Client: Which surface of this Rhodobacterales arsenate reductase does my minibinder cover?

The target is: MKIYGLKNCDTCRKALKSMEGSLMVDIRTDGMPEGLLEQAYAQFGSKLLNTRSTTWRGLSEEERGGEPLALLRAHPALMKRPLIERDGELFLGWDQNTRAALGVS

The starting binder is: SAAQLDKNEQDASQLKNNLNELLEAAVKVAGDPAKMRKVKRLMRGLRQDMRRFIRRLRRQPNIGSPENRDMRRQVREMIRIIERVLRQ

Predicted complex (target, then binder):
Amino acid sequence: MKIYGLKNCDTCRKALKSMEGSLMVDIRTDGMPEGLLEQAYAQFGSKLLNTRSTTWRGLSEEERGGEPLALLRAHPALMKRPLIERDGELFLGWDQNTRAALGVS
Amino acid sequence: SAAQLDKNEQDASQLKNNLNELLEAAVKVAGDPAKMRKVKRLMRGLRQDMRRFIRRLRRQPNIGSPENRDMRRQVREMIRIIERVLRQ
């Protein structure tokens, strides 16, 4: 089971602590598997964009209107974190619904 | 309620993540006045978000709980960090 996120992300650290045997992958330094970002966007759509982030708020209106996958490739911090992969399945974020789906209280 | 506590925790984590991103940006752009002005503008917006979050916590029935008090304290500390950077 892999947790894709950033080392300085509070929710990513909470997820890592709660899921024994998981491995954290820092998407800025370690990257993501080829095709994983496209797969995540196909499944989650606009939910994959973290529009509450300061990275998003720092974009111009023209940039925000651009193609979402291109934005996510250019700005890894725009991806909503964590993105969790377990047995080929993807989960997004660390709210109560995600925790329940992964069997964590 | 448990749903409200979860929402408070998610919102507080987002505020912490935003501050960490801006602090890292400030270090990176320390030698570029135009980029630093942009970072400071974003910090002022984040400070306003933090103030609104504190006001929201103060209106909740659990205002007297240790969890609510600790969260308000942590967010006020983050505001003080922003204010220190803005004074530079």

Consultant: It covers a polar patch of loops and helices, rich in arginine. The binder's first helix runs past target residues N8 to K14, R52 to T55, R81 and W94 to R99, while its second meets target R57 and G58. Every structure and effect here comes from prediction, with no binding measurements behind it.

Client: The first variant is E9D/G45Y. Binder E9 grazes target K14, and G45 has no steady contact.

Consultant: The pair is predicted to strengthen binding and becomes the working design. D9 still only grazes target K14, while Y45 packs on target R57. An aromatic ring against arginine is a plausible benefit, though the mutations are not separated.

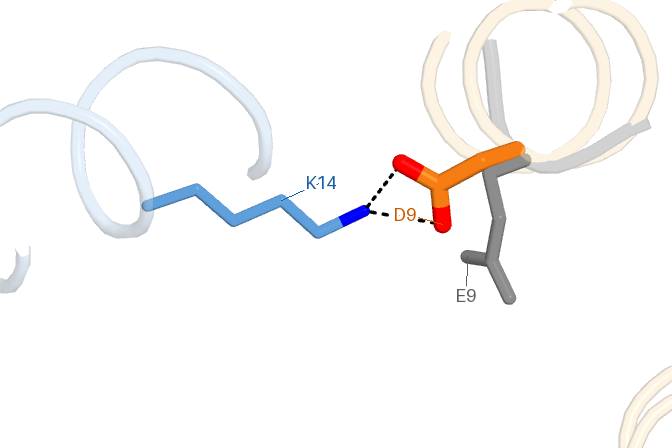
E9D near target K14, with the old side chain gray, the new one orange and target residues blue. Dashes in these pictures mark polar contacts in a single prediction; some don't hold up in repeat predictions, and the text doesn't count them.

Client: What about L42I/D49I? L42 packs on target R57 and G58, and D49 forms a salt bridge with R57.

Consultant: This is predicted to weaken binding greatly. The binder adopts another pose, with the isoleucines against target Y41, A42, Q43 and L69. Disturbing both contacts with R57 may unseat the second helix.

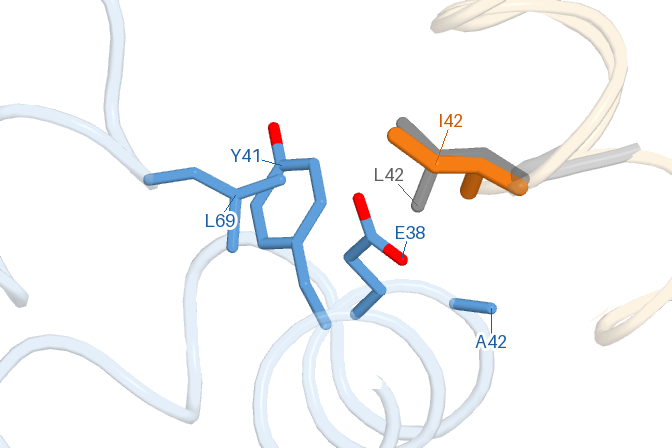
L42I, with the old binder laid onto the new pose, near target E38, Y41, A42 and L69.

Client: And Q10S/N17M? Q10 hydrogen-bonds to target W94's backbone and packs on D95. N17 packs on target C9 and bonds to D10's backbone.

Consultant: Weaker binding is predicted. S10 merely brushes target T11, and M17 packs on target L6, N8 and C9. Both backbone hydrogen bonds disappear, and the added packing apparently cannot compensate.

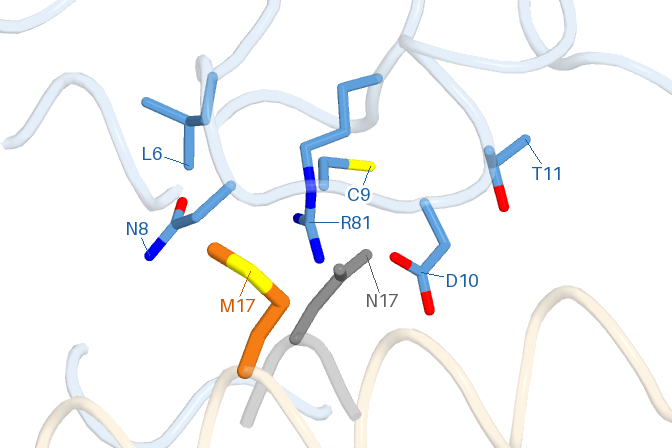
N17M among target L6, N8, C9, D10, T11 and R81.

Client: What does D11R do? D11 forms a salt bridge with target R52.

Consultant: It is predicted to weaken binding severely, and no reliable pose emerges. Putting a positive charge opposite an arginine probably turns attraction into repulsion.

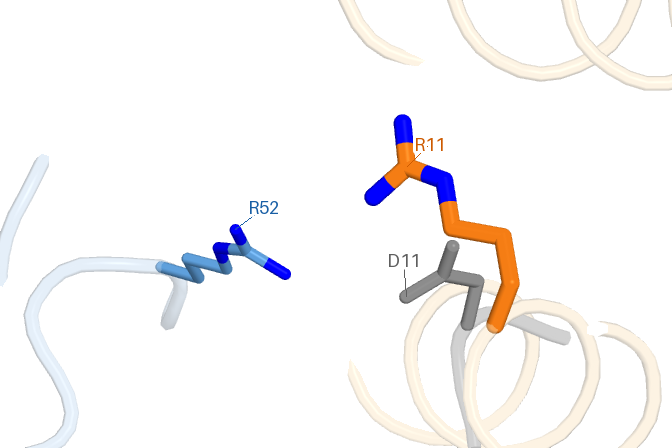
D11R beside target R52.

Client: How about N17T/E24L? N17 sits against target C9 and D10, while E24 hydrogen-bonds to target N8 and pairs with R28.

Consultant: The prediction is much weaker binding. T17 only skims target N8, C9 and R81, and L24 has no steady partner. Threonine probably lacks the reach, and leucine offers neither charge nor hydrogen bonding; either could be responsible.

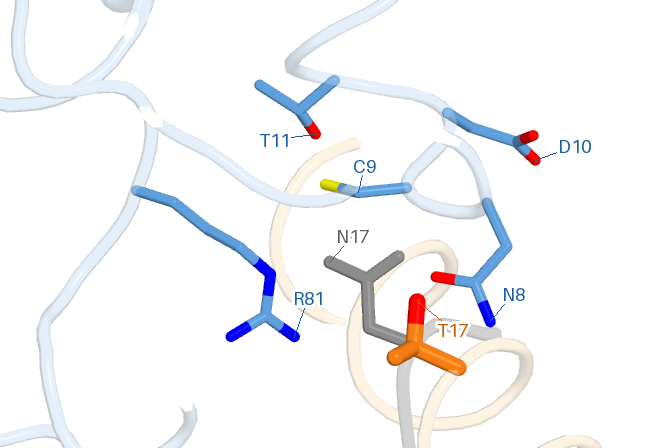
N17T near target N8, C9, D10, T11 and R81.

Client: Take D9Y/N20L. D9 lightly touches target K14, and N20 hydrogen-bonds to target N8's backbone.

Consultant: Together they are predicted to weaken binding sharply. Y9 makes no lasting contact, and L20 packs on target N8 without the hydrogen bond. Losing that bond or the negative charge near K14 may explain it.

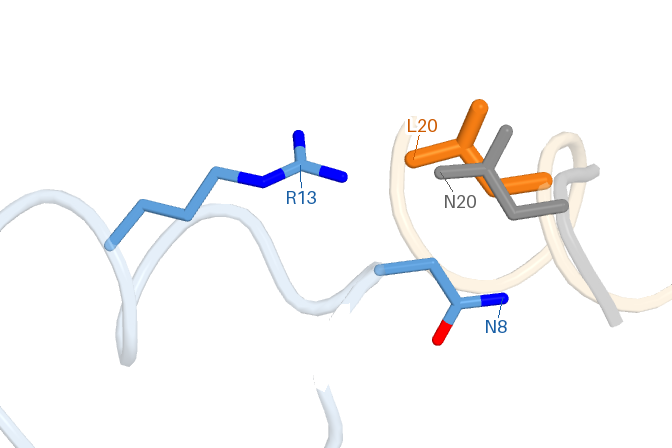
N20L near target N8 and R13.

Client: What happens with N18P? N18 bonds to the backbone of target R52 and T54, and packs on S53 and T54.

Consultant: Binding is predicted to weaken drastically, with no trustworthy pose. Proline cannot supply those side-chain hydrogen bonds, and it probably distorts the first helix too.

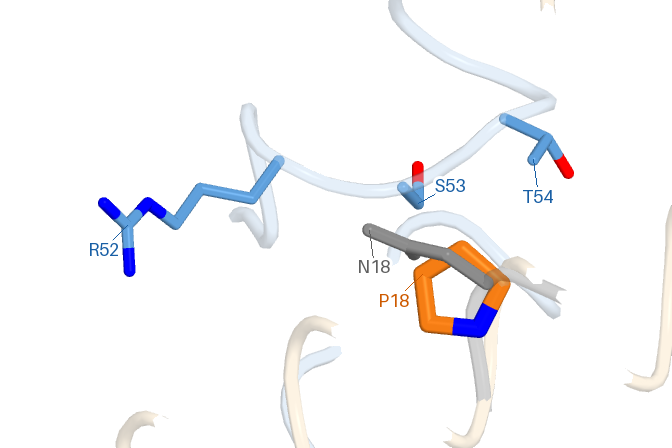
N18P beside target R52, S53 and T54.

Client: And Q14E? Q14 hydrogen-bonds to target N50 and packs on target R52.

Consultant: This is predicted to strengthen binding, so it joins the working design. E14 keeps the N50 bond but no longer packs on R52. Binder E21 shifts from target T54 and T55 toward N8 and R28. The negative charge probably suits this arginine-rich area, although E14 itself forms no salt bridge.

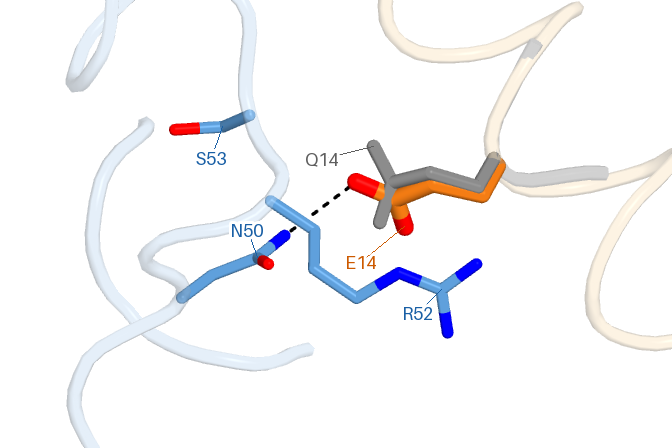
Q14E near target N50, R52 and S53.

Client: What about A25K, where the alanine has no steady target contact?

Consultant: Predicted binding is essentially unchanged, and A25 stays. The lysine just brushes target T55, probably too peripheral a contact to matter.

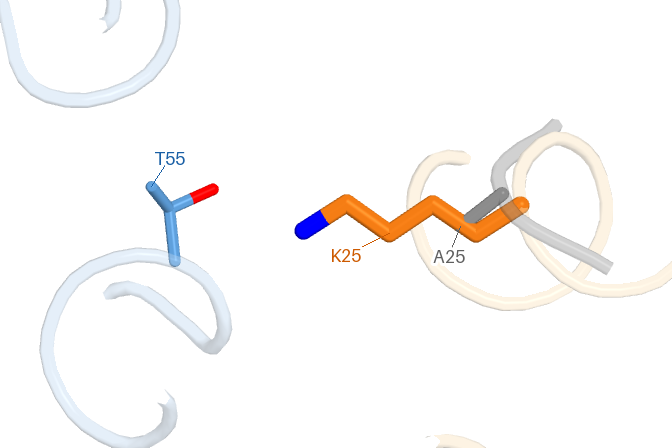
A25K near target T55.

Client: Consider D9E/N18D. D9 grazes target K14, and N18 holds the backbone of target R52 and T54.

Consultant: The combination is predicted to weaken binding. E9 gains a salt bridge with target K14, and D18 bonds to target T54 but loses R52's backbone. Aspartate lacks asparagine's hydrogen-bond donor, which may be the cost.

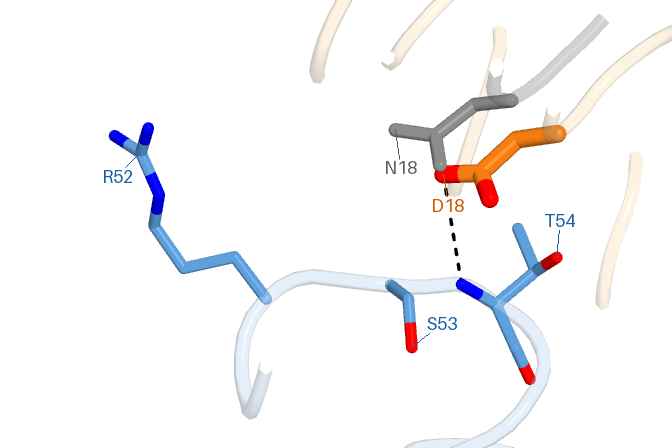
N18D beside target R52, S53 and T54.

Client: And D9Q/N18D, replacing the same residues by target K14 and the R52 to T54 stretch?

Consultant: It too is predicted to weaken binding. Q9 hydrogen-bonds to target K14, and D18 again misses target R52's backbone. The shared N18D is the natural suspect, but both variants also remove D9.

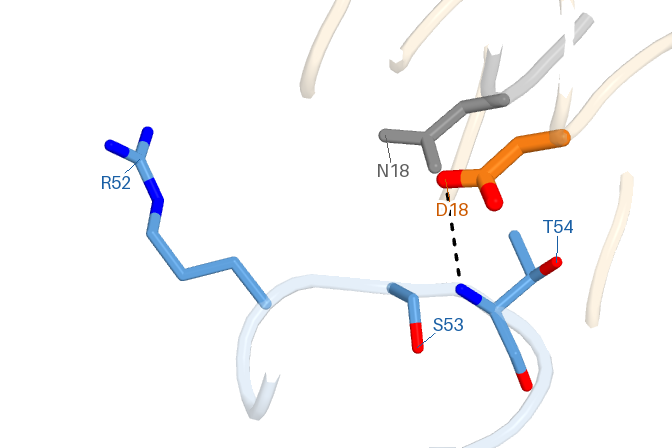
N18D, from the D9Q/N18D variant, with target R52, S53 and T54.

Client: How does D11Q fare, given D11's salt bridge with target R52?

Consultant: The model predicts weaker binding. Q11 hardly reaches R52. With a neutral residue costly and a positive one costlier, this position appears to need negative charge.

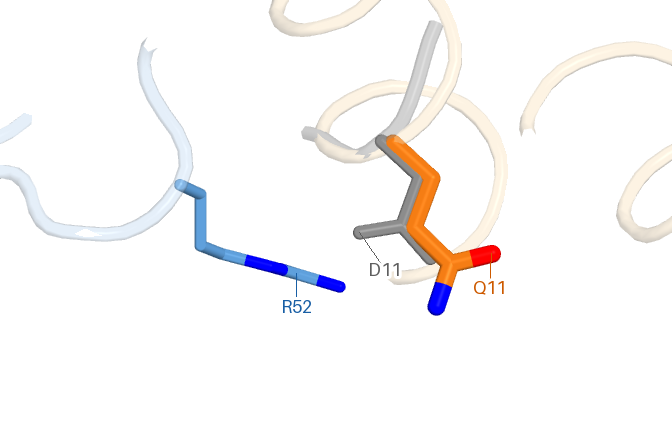
D11Q beside target R52.

Client: What of D6Y/D49E? D6 bonds to target Q96's backbone and pairs with R99, while D49 pairs with target R57.

Consultant: Binding is predicted to stay about level, so neither is kept. Y6 packs on target Q96 and R99, and E49 has no steady contact. The new packing, plus a salt bridge from binder D9 to target K14, may offset the losses.

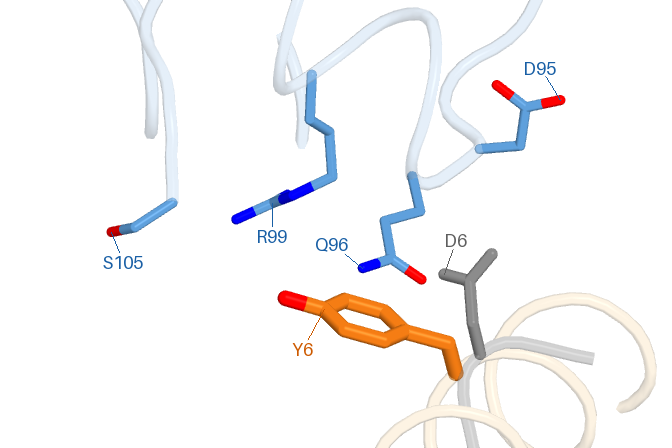
D6Y near target D95, Q96, R99 and S105.

Client: And N17Q alone? N17 packs on target C9 and hydrogen-bonds to T11 and D10's backbone.

Consultant: That is predicted to weaken binding substantially. Q17 packs on target L6 instead and loses those bonds. The amide is the same but sits farther out, so the site seems to require asparagine's length as well as its chemistry.

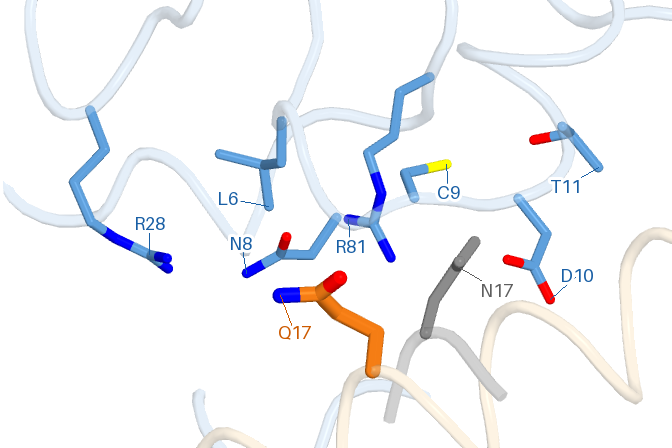
N17Q among target L6, N8, C9, D10, T11, R28 and R81.

Client: How about Q10Y/L22N? Q10 engages target W94 and D95, and L22 packs on target T54.

Consultant: A large loss of binding is predicted. Y10 only glances off target K80, while N22 hydrogen-bonds to target T54. As with serine at binder position 10, the W94 backbone bond vanishes, a likely but unisolated cause.

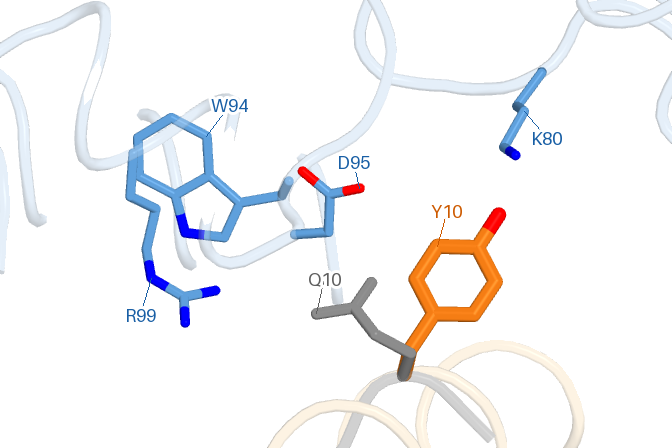
Q10Y near target K80, W94, D95 and R99.

Client: What about D9R/K38N? D9 is near target K14, and K38 packs on target G58 and bonds to its backbone.

Consultant: These are predicted to weaken binding. Neither new residue holds a steady contact. Asparagine is probably too short to reach G58, and arginine may be repelled by K14.

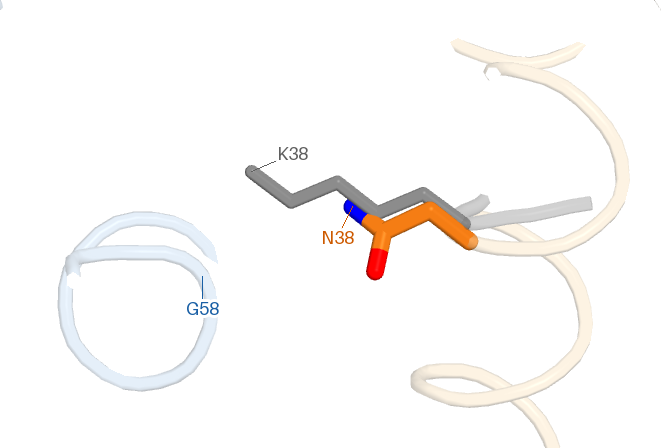
K38N near target G58.

Client: And A12V/L22E? A12 has no steady contact, and L22 packs on target T54.

Consultant: They are predicted to strengthen binding, and both enter the working design. V12 makes no steady contact either, but E22 hydrogen-bonds to target T54 while still packing on it. Binder D9 also pairs with target K14. Glutamate's combination of reach and polarity may help, though valine could contribute indirectly.

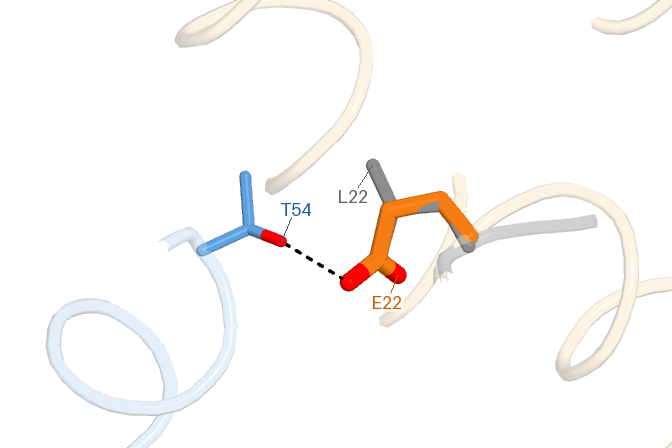
L22E beside target T54.

Client: What does E14Q/E22L do? E14 hydrogen-bonds to target N50, and E22 bonds to and packs on target T54.

Consultant: Reverting both is predicted to weaken binding markedly. Q14 keeps N50 and packs on target R52, while L22 retains only the T54 packing. Binder E21 and E24 lose contacts with target N8. Since V12 remains, this supports the glutamates as a pair, probably through their charge.

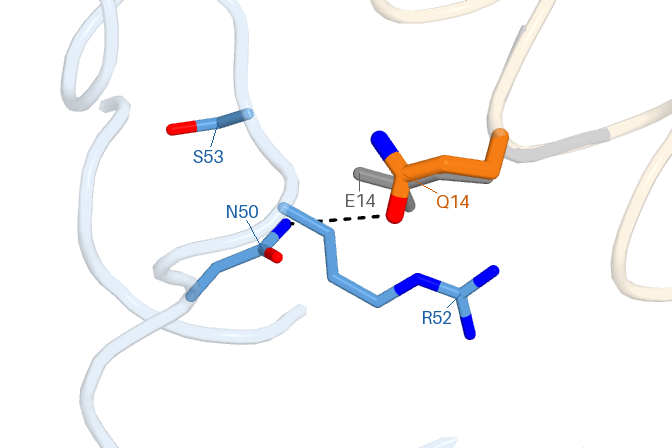
E14Q near target N50, R52 and S53.

Client: Which design comes out best overall?

Consultant: The one carrying E9D/A12V/Q14E/L22E/G45Y. It is predicted to bind far more strongly than the start, with a confidently modelled interface.

Its sequence is: SAAQLDKNDQDVSELKNNLNEELEAAVKVAGDPAKMRKVKRLMRYLRQDMRRFIRRLRRQPNIGSPENRDMRRQVREMIRIIERVLRQ

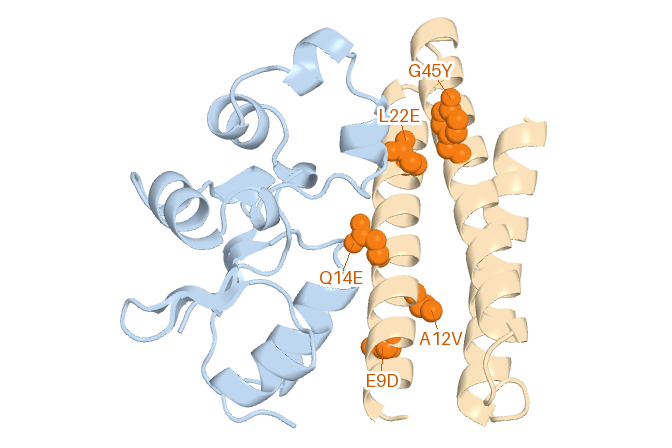
The final complex, with the target pale blue, the binder pale orange and side chains that differ from the start as orange spheres.

Client: So what does this target want from a binder?

Consultant: The predictions favor an acidic first helix with precisely placed amides. The clearest single-mutation evidence supports binder D11 against target R52, E14 by target N50, and N17 against target C9 and D10. Binder N18, holding the backbone of target R52 and T54, also looks important, though proline is a harsh test.

Combined mutations suggest keeping binder Q10 for target W94's backbone, N20 and E24 for target N8 and R28, E22 for target T54, and a short acid at position 9 near target K14. On the second helix, they favor a long K38 and the packing of L42 and Y45 around target R57 and G58. Binder positions 6, 25 and 49 look more tolerant of the substitutions tried.

The predictions argue against neutral or positive residues facing target R52 from position 11, proline within the first helix, resizing N17, and trading backbone hydrogen bonds for hydrophobic packing along the target's N8 to D10 stretch.